Every outcome and every structure described here is computed by a model; nothing has been measured at the bench, and whether any of these designs really binds is unknown.

The target is armadillo repeat-containing protein 8 from Alexandrium monilatum, a protein (or perhaps one domain of it) built largely of packed helices. The binder is a nanobody, a single antibody domain that reaches its target mainly through three loops, CDR1 to CDR3. Both chains are numbered sequentially from their first residue, so the nanobody numbers follow no antibody scheme.

Target sequence: MRSCEAGPRRSVAQAGGIAAVLGGMRAVPEDPVVQEAGCLALRNLSCSKENRKAADELNSDYEILQCMWMHAGSAALQETALDALLVLSLPPEQMAETSALELALHAAELHRVEGLHAKVCRLIMHLGKGGKPARAQLADLAAEDFLRRAERAFPESSQVRDAAESARRVLA

Starting nanobody: EVQLVESGGGLVQAGGSLGLSCSASGLTVENNAMGWYRQAPGKQREFVARIAQFDVTRYADTVKGRFTISRDNAKNTVYLQMNSLKPEDTAVYYCSSRQGGSNTYWGQGTLVTVSS

This is the structural model for those sequences.
């Protein structure tokens, strides 16, 4: 999975870039190819702080979550959408207010995909950095049990193991 | 401008029921996570219930099984149905939402008093 880099991709660093991507996604919500491309664009644009602020102000989290909900059968879309949510880097308390954890756990139940499971562990870690409301959500959804299930599903994956161990360390 | 207006509070006997409403303007309840919080005298404001995207709901342990959050997107309104009320449910109940960025919006609150 590619990390964020500041640099030459900032040519669409304005709110217009985010708004244009959201407009395209809203026009064809039923097309998983367009939705996946939109989530990837949101993820890449959100690498800049200015675009992250615009994405938050334009409720990009709602659109990403809608993609996950409408296209639960597409493992590639689920992984790309979850990556976009993680790059948005919403405060843990704000992320806990969304349906992100529920949809992410559901995606991992439907798809045995190494990268997807690692990203769900990273979302759990992110929520674990929050206060009581975010941690209560993790307890209500048995997030620590998920960490163990992900490791059992991918016993040879350093990516899953490292993400799960990091999440447990934050939760300790 | 975002406005959240609660209504439906009042005095009710223990074991009774009461329904609260939160009418929203300036934001769309379907697109946003909407919540109920409460504050009893001398206590910190505490979470009661939330309804997130796609009707995903969460409840505080103290109200699970007794309270139900729902919404009517056509009326842009969120509801809290409170059943089996106890004196410890006495509080001012606040509707809340977050819209874009870090801004959290609160209603004025509606008082619920549960007598024994």
């Amino acid at each position: 999975m590619r990390s964020c880099e500041a640099g030459p991709r900032r040519s669409v660093a304005q709110a217009g870039g985010i708004a244009a991507v959201l407009g395209g996604m809203r026009a064809v919500p039923e097309d998983p190819v367009v939705q996946e491309a939109g989530c990837l664009a949101l993820r890449n644009l959100s690498c800049s702080k200015e675009n992250r602020k615009a994405a938050d102000e334009l409720n990009s989290d709602y659109e990403i979550l809608q993609c996950m909900w409408m296209h639960a059968g597409s493992a590639a879309l689920q992984e790309t959408a979850l990556d976009a949510l993680l790059v948005l880097s919403l405060p843990p308390e704000q992320m806990a207010e969304t349906s992100a954890l529920e949809l992410a756990l559901h995606a991992a139940e439907l798809h045995r995909v190494e990268g997807l499971h690692a990203k769900v562990c990273r979302l759990i870690m992110h929520l674990g950095k929050g206060g009581k409301p975010a941690r209560a959500q993790l307890a209500d959804l048995a997030a620590e049990d998920f960490l163990r299930r992900a490791e059992r599903a991918f016993p040879e994956s350093s990516q899953v193991r490292d993400a799960a161990e990091s999440a447990r360390r934050v939760l300790a | 401008e975002v406005q959240l207006v609660e209504s439906g509070g009042g005095l009710v006997q223990a074991g009774g029921s009461l329904g609260l409403s939160c009418s929203a303007s300036g934001l769309t309840v379907e697109n946003n996570a909407m919540g109920w919080y409460r504050q009893a005298p001398g206590k910190q404001r505490e979470f009661v219930a939330r309804i997130a995207q796609f009707d995903v709901t969460r409840y505080a342990d103290t109200v699970k099984g007794r309270f139900t959050i729902s919404r009517d997107n056509a009326k842009n309104t969120v509801y809290l149905q409170m059943n089996s009320l106890k004196p410890e449910d006495t509080a001012v109940y606040y509707c809340s939402s977050r819209q874009g960025g870090s801004n959290t919006y609160w209603g004025q609150g509606t008082l619920v008093t549960v007598s024994s």

The starting design is modelled on a strongly acidic face of the target. In CDR1, binder Ala33 rests against target Glu97. In CDR2, Arg50 also lies against Glu97 and hydrogen-bonds to the backbone of Ala96, Gln53 touches Tyr62 and Thr98 and hydrogen-bonds to the backbone of Ser99, and Phe54 fills a greasy site formed by Leu65, Gln66, Trp69 and Leu103. Nearby, Ala52 and Val56 line Ser99, and Arg58 touches Gln137. In CDR3, Arg98 forms a salt bridge with Glu97, while the backbone of Gly101 hydrogen-bonds to Asp56. At the framework edge, Lys64 pairs with target Asp140, although binder Asp61 places a like charge near that same residue. This design is the first baseline.

## Mutant 1: Ala33→Thr with Arg50→Lys

Once Ala33→Thr and Arg50→Lys are made together, the binder is predicted to grip the target more loosely than the baseline does. Both positions start out against target Glu97, and Arg50 also holds the backbone of Ala96. The model finds no reliable placement for the mutant, so there are no new contacts to compare. Lysine keeps the positive charge, which suggests that charge alone does not secure this spot, but the pair cannot be separated. The starting design remains the baseline.

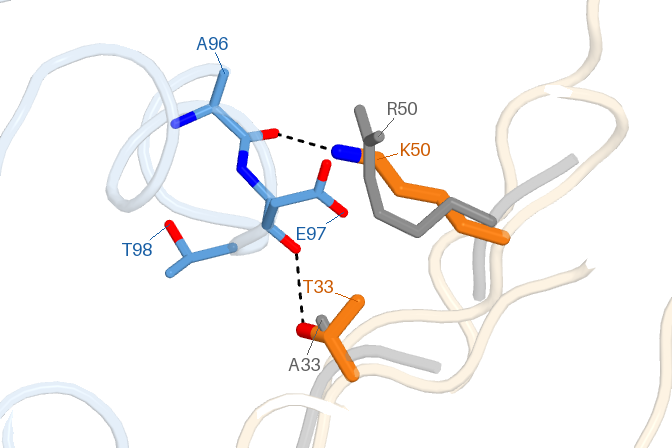
Ala33→Thr and Arg50→Lys near target Ala96, Glu97 and Thr98, with old side chains in gray, new ones in orange and target residues in blue. Dashes in these pictures mark polar contacts in a single prediction; the text goes by what most predictions agree on, which may be fewer bonds.

## Mutant 2: Arg50→Gly

The sequence containing Arg50→Gly is predicted to bind the target much more loosely. In the baseline, this CDR2 arginine packs against target Glu97 and hydrogen-bonds to the backbone of Ala96. Glycine has no side chain with which to do either, and that loss is a likely reason for the result, though the mutant's own placement is too uncertain to confirm it. The baseline is unchanged.

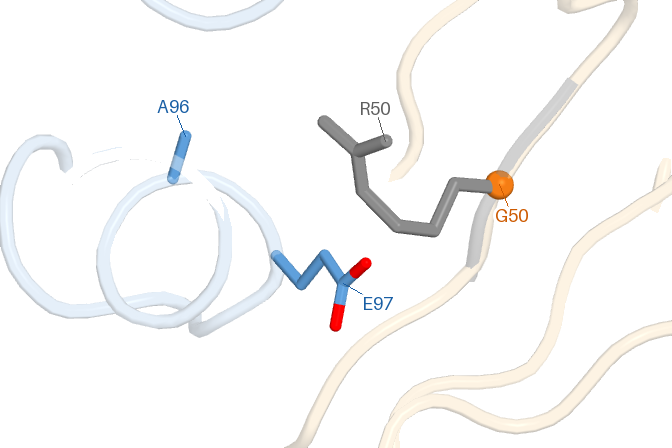
Arg50→Gly beside target Ala96 and Glu97, with the variant laid onto the earlier design's pose.

## Mutant 3: Gln53→Asn

Change: Gln53→Asn. Predicted effect on the binder's hold on the target: looser. Gln53, in CDR2, touches target Tyr62 and Thr98 and hydrogen-bonds to the backbone of Ser99. Asparagine carries the same amide group on a shorter side chain, so reach is probably what suffers here. No dependable pose is available to show which contacts go. The starting design stays in place.

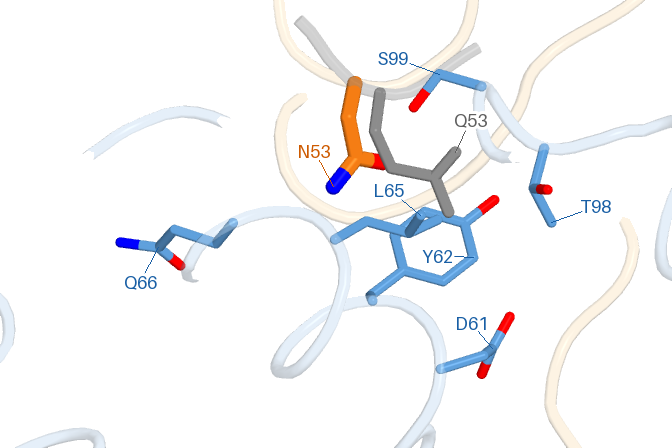
Gln53→Asn among target Asp61, Tyr62, Leu65, Gln66, Thr98 and Ser99.

## Mutant 4: Arg58→Asn

The Arg58→Asn variant, set against the baseline, is predicted to be a weaker binder of the target. Arg58 sits late in CDR2, where its long side chain lies against target Gln137. Asparagine is much smaller and may simply cover less of that residue. The model is unsure where the mutant sits, so this remains a guess. The substitution is not carried forward.

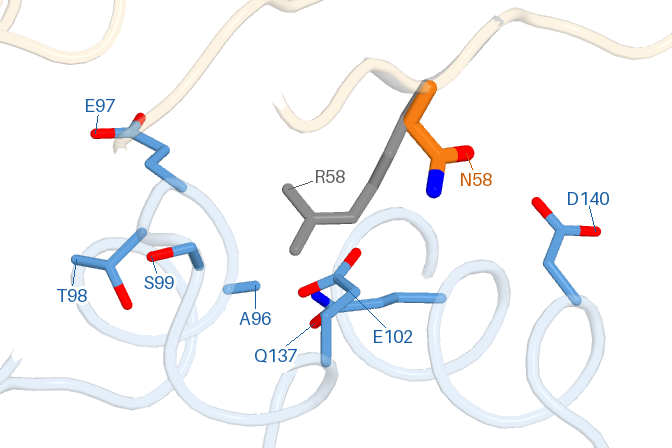
Arg58→Asn near target Ala96, Glu97, Thr98, Ser99, Glu102, Gln137 and Asp140, with the variant laid onto the earlier design's pose.

## Mutant 5: Arg50→Pro with Tyr59→Lys

For Arg50→Pro combined with Tyr59→Lys, predicted binding to the target is much lower. Arg50 again gives up its place against target Glu97 and the backbone of Ala96, while Tyr59 has no steady target contact to lose. Proline can offer neither the charge nor the hydrogen-bonding side chain of arginine, which plausibly hurts. Still, the two substitutions arrive together and the pose is unreliable, so neither can be blamed alone. The baseline is still the starting design.

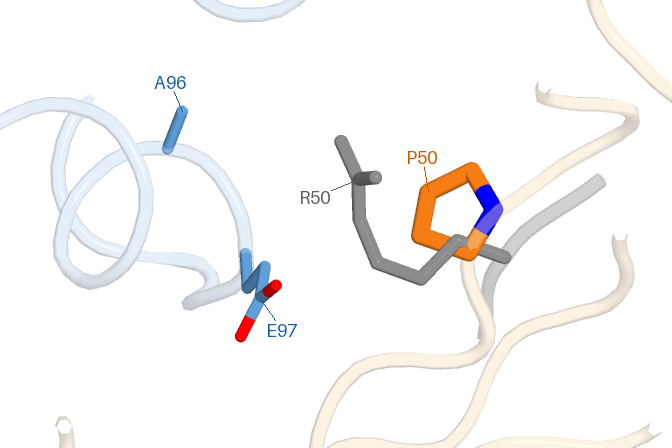
Arg50→Pro beside target Ala96 and Glu97, with the variant laid onto the earlier design's pose.

## Mutant 6: Ala33→Pro

Once Ala33→Pro is made, the binder is predicted to grip the target far more tightly than the baseline does. The contact itself hardly changes: alanine packs against target Glu97 in CDR1, and so does proline. The contact list therefore does not explain the size of the gain. One possibility is that proline, a stiff residue, helps hold the loop in a suitable shape. Pro33 is carried forward, and the design containing it becomes the baseline.

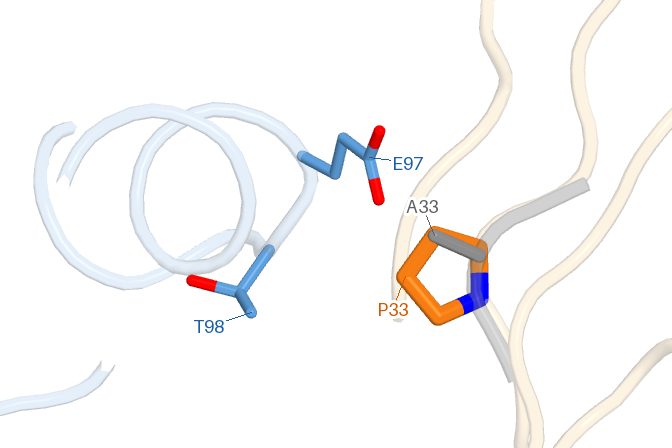
Ala33→Pro beside target Glu97 and Thr98.

## Mutant 7: Gly101→Ile

The sequence containing Gly101→Ile is predicted to bind the target much more loosely. In the baseline, the backbone of Gly101 in CDR3 hydrogen-bonds to the backbone of target Asp56. The isoleucine backbone keeps a hydrogen bond to Asp56 and adds one to Gln94, and its side chain packs on Asp56 and Pro91. More contacts thus accompany a worse prediction. Perhaps a bulky, greasy side chain is poorly accommodated beside a charged aspartate. The Pro33 design remains the baseline.

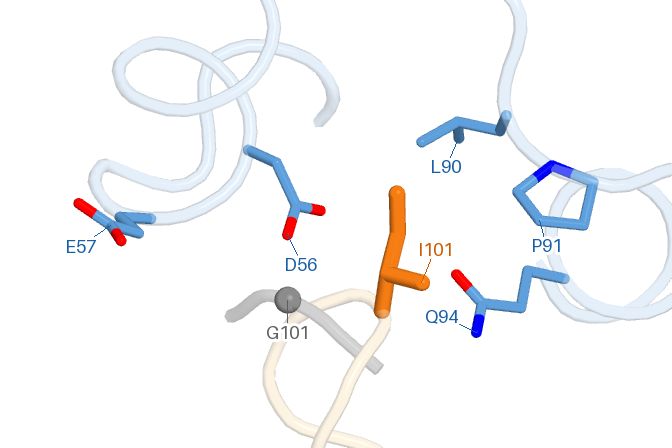
Gly101→Ile among target Asp56, Glu57, Leu90, Pro91 and Gln94.

## Mutant 8: Arg98→Tyr with Gly100→Asn

Change: Arg98→Tyr and Gly100→Asn, both in CDR3. Predicted effect on the binder's hold on the target: looser. Arg98 packs on target Gln94 and Glu97 and forms a salt bridge with Glu97. Tyr98 instead hydrogen-bonds to the backbone of Glu93 and packs on Ala96, Glu97 and Pro133. At position 100, the backbone hydrogen bond moves from Asn59 to Glu97.

The whole binder shifts as well. Tyr37 and Phe47 gain contacts with target Asp140, while Asn31 leaves Tyr62, Arg50 leaves Glu97 and Ala52 leaves Thr98. Losing the salt bridge is a likely cost, but the paired substitutions cannot be untangled. Neither is kept.

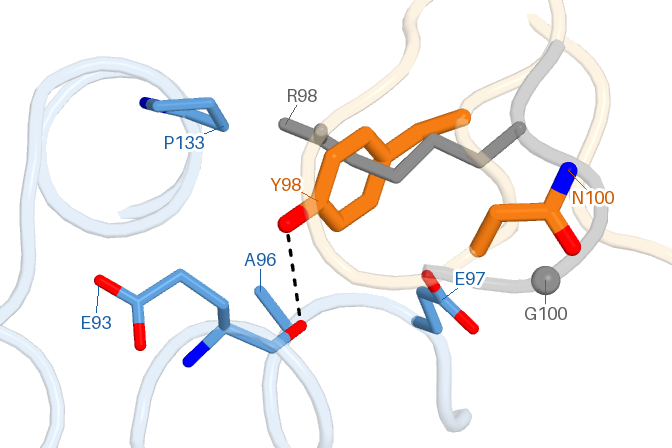
Arg98→Tyr and Gly100→Asn near target Glu93, Ala96, Glu97 and Pro133, with the old binder laid onto the new pose.

## Mutant 9: Asn31→Asp with Gly101→Asn

The variant with Asn31→Asp and Gly101→Asn, set against the baseline, is predicted to be a weaker binder of the target. Asn31, in CDR1, packs on target Tyr62; Asp31 makes only faint contact with Asn59 and Tyr62. Asn101 keeps the backbone hydrogen bond to Asp56, adds a side-chain one to the same residue and packs on Pro91. An extra negative charge on a binder facing so acidic a surface may be unwelcome, though the share of each substitution is unknown. The baseline does not move.

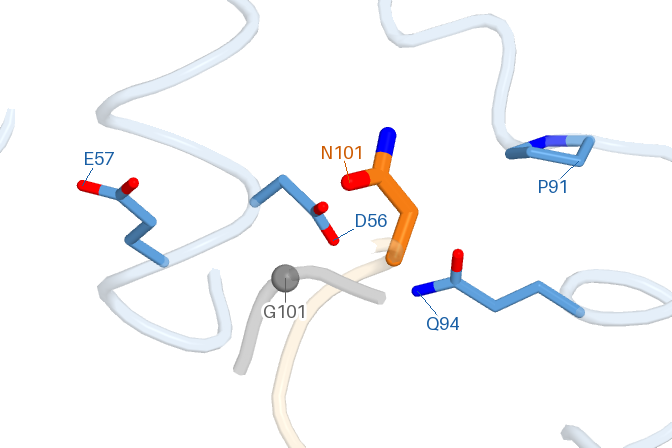
Gly101→Asn among target Asp56, Glu57, Pro91 and Gln94.

## Mutant 10: Arg98→Leu with Gln99→Tyr

For Arg98→Leu with Gln99→Tyr, predicted binding to the target is lower. Leu98 still packs on target Gln94 and Glu97, but it carries no charge, so the salt bridge with Glu97 disappears. That is the likeliest cost. Gln99 only grazes Asn59 to begin with, and Tyr99 finds no steady contact. Elsewhere, Arg50 gains a hydrogen bond to the backbone of Ala96, evidently without making up the difference. Arg98 and Gln99 stay.

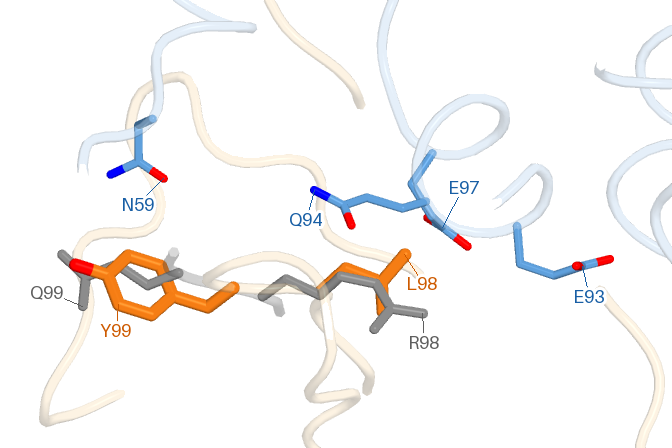
Arg98→Leu and Gln99→Tyr near target Asn59, Glu93, Gln94 and Glu97.

## Mutant 11: Asn31→Ile with Arg58→His

Once Asn31→Ile and Arg58→His are made together, the binder is predicted to grip the target more tightly than the baseline does. Ile31 packs on target Asn59 as well as Tyr62, where Asn31 packs on Tyr62 alone. Arg58, in the Pro33 baseline, is modelled with a salt bridge to Glu102, hydrogen bonds to the backbone of Ala96 and Thr98, and packing on Gln137; His58 retains only the packing.

On paper, then, position 58 loses contacts while position 31 gains one. Greasy Ile31 against the ring of Tyr62 may help, but no mutant tests either substitution alone. Both are carried forward, joining Pro33 in the new baseline.

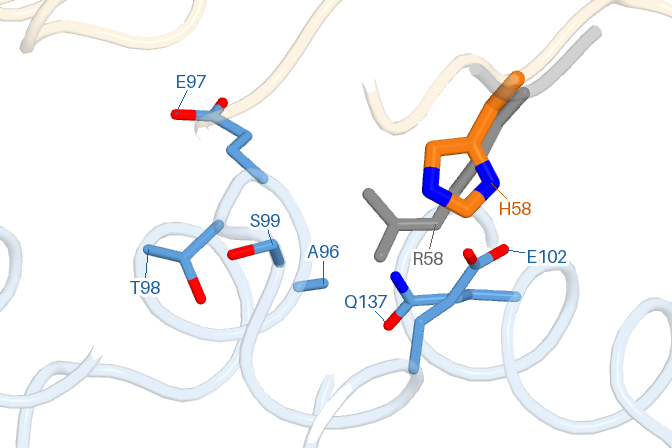
Arg58→His near target Ala96, Glu97, Thr98, Ser99, Glu102 and Gln137.

## Mutant 12: Pro33→Tyr

The sequence containing Pro33→Tyr is predicted to bind the target much more loosely. Pro33 packs on target Glu97; Tyr33 instead hydrogen-bonds to Asp61 and packs on Thr98. New hydrogen bonds also appear from Gln53 to the backbone of Tyr62, from His58 to Glu102 and from the backbone of Gly100 to Asn59. In exchange, Ile31 and Asn32 lose their contacts with Asn59, and Ala52 loses Ser99. Tyrosine's bulk probably disturbs its neighbors, since the tally of hydrogen bonds does not account for the drop. Pro33 stays.

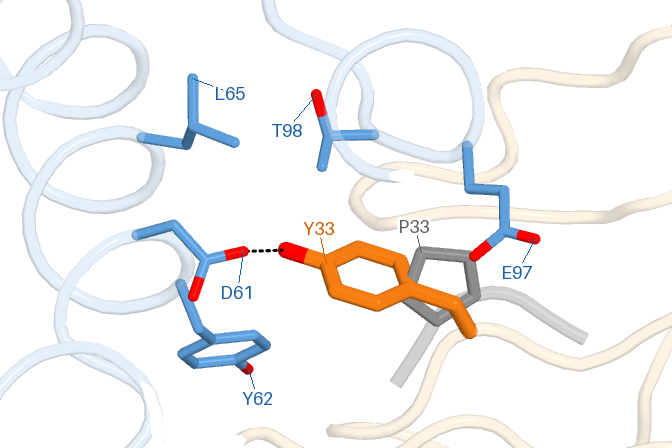
Pro33→Tyr among target Asp61, Tyr62, Leu65, Glu97 and Thr98.

## Mutant 13: Gln53→Met

Change: Gln53→Met. Predicted effect on the binder's hold on the target: much looser. Gln53 packs on target Tyr62, Leu65 and Thr98 and hydrogen-bonds to the backbone of Ser99. Met53 packs on Trp69, Ser99, Glu102 and Leu103 in a shifted pose. Glu30 and Ile31 now reach Trp69, and Ile31 also touches Gln66, but Ile31 and Asn32 let go of Asn59 and Arg50 leaves Glu97. Methionine cannot replace the amide's hydrogen bond, a plausible part of the penalty. The baseline holds.

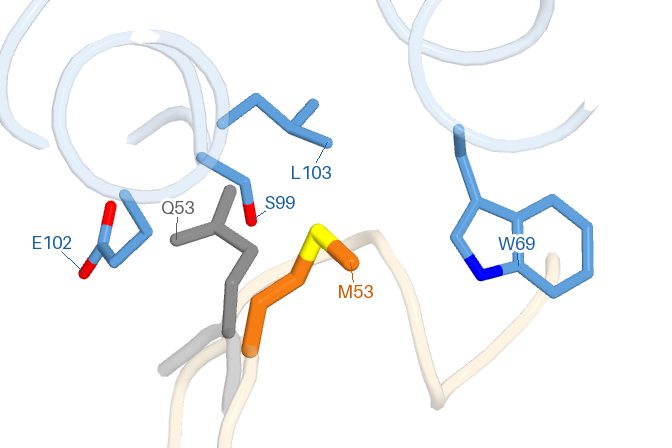
Gln53→Met near target Trp69, Ser99, Glu102 and Leu103, with the old binder laid onto the new pose.

## Mutant 14: Gly100→Lys

The Gly100→Lys variant, set against the baseline, is predicted to be a much weaker binder of the target. Gly100, in CDR3, lies close to target Asp56, Glu57 and Asn59 with only slight contact. A positive charge near two acids might look attractive, yet the prediction goes the other way. Lysine's size may be the trouble, but without a trustworthy pose the contacts cannot settle it. Gly100 is retained.

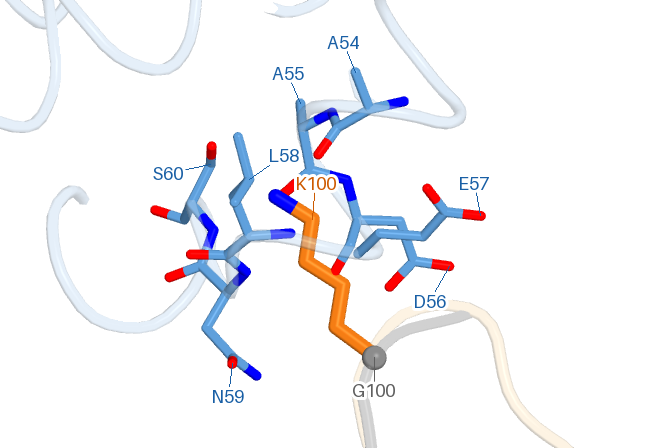
Gly100→Lys near target Ala54, Ala55, Asp56, Glu57, Leu58, Asn59 and Ser60, with the variant laid onto the earlier design's pose.

## Mutant 15: Phe54→Val

For Phe54→Val, predicted binding to the target is much lower. Phe54 packs on target Tyr62, Leu65, Gln66, Trp69 and Leu103. Val54 touches only His106, and the binder shifts: Ile31 and Gln53 move onto Trp69 and Ala52 onto Glu102, while Ile31 and Asn32 lose Asn59 and Pro33 loses Glu97. Valine is greasy too, but it is smaller and has no aromatic ring, so it probably cannot fill the same site. Phe54 stays.

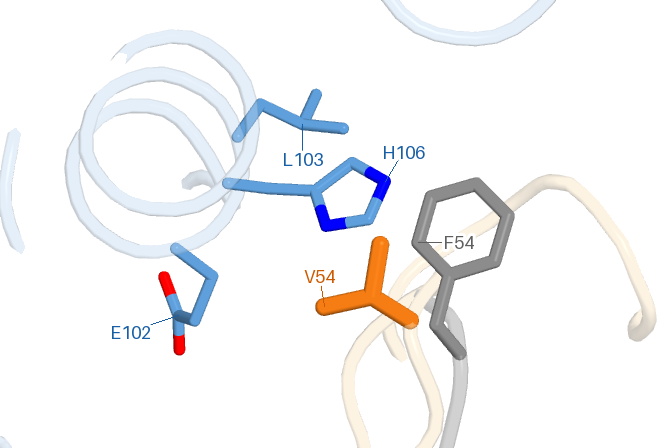
Phe54→Val near target Glu102, Leu103 and His106, with the old binder laid onto the new pose.

## The final design and what the target wants

The best design overall is the baseline set by mutant 11: the starting nanobody with Asn31→Ile, Ala33→Pro and Arg58→His. It is predicted to bind far more tightly than the starting design.

Final nanobody: EVQLVESGGGLVQAGGSLGLSCSASGLTVEINPMGWYRQAPGKQREFVARIAQFDVTHYADTVKGRFTISRDNAKNTVYLQMNSLKPEDTAVYYCSSRQGGSNTYWGQGTLVTVSS

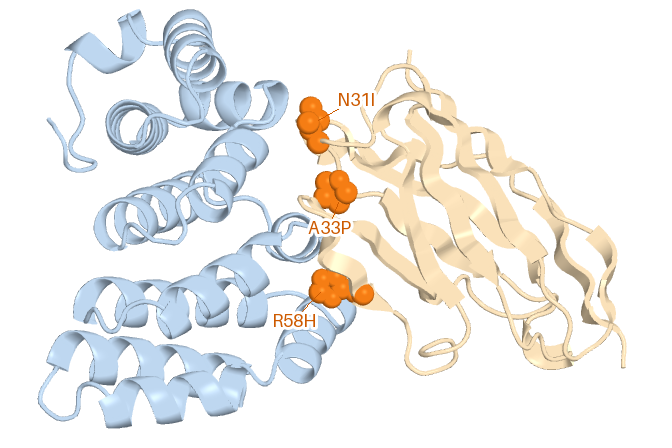
The whole final complex, with the target in pale blue, the binder in pale orange and the side chains that differ from the start as orange spheres.

The predictions favor a binder that puts a large aromatic side chain at position 54, into the greasy site around target Tyr62, Leu65, Trp69 and Leu103. Beside it, position 53 favors glutamine, long enough to reach and polar enough to hydrogen-bond to the backbone of Ser99; both a shorter amide and a greasy replacement fare worse.

Around target Glu97, the predictions favor arginine at positions 50 and 98. Every replacement tried at either one scores as a loss, although only Arg50→Gly is tested alone. Position 33 favors proline, with tyrosine a poor substitute. Isoleucine at 31 and histidine at 58 are favored as a pair, their separate merits unknown; asparagine at 58 is disfavored.

In CDR3, the predictions favor leaving glycine at 100 and 101, where each larger residue tried accompanies a weaker prediction, sometimes alongside another substitution. Lys64, paired with Asp140, is never varied, so its value is untested. Two cautions carry over to other designs: on so acidic a face, added negative charge is a doubtful choice, and a longer list of contacts does not guarantee a better predicted binder.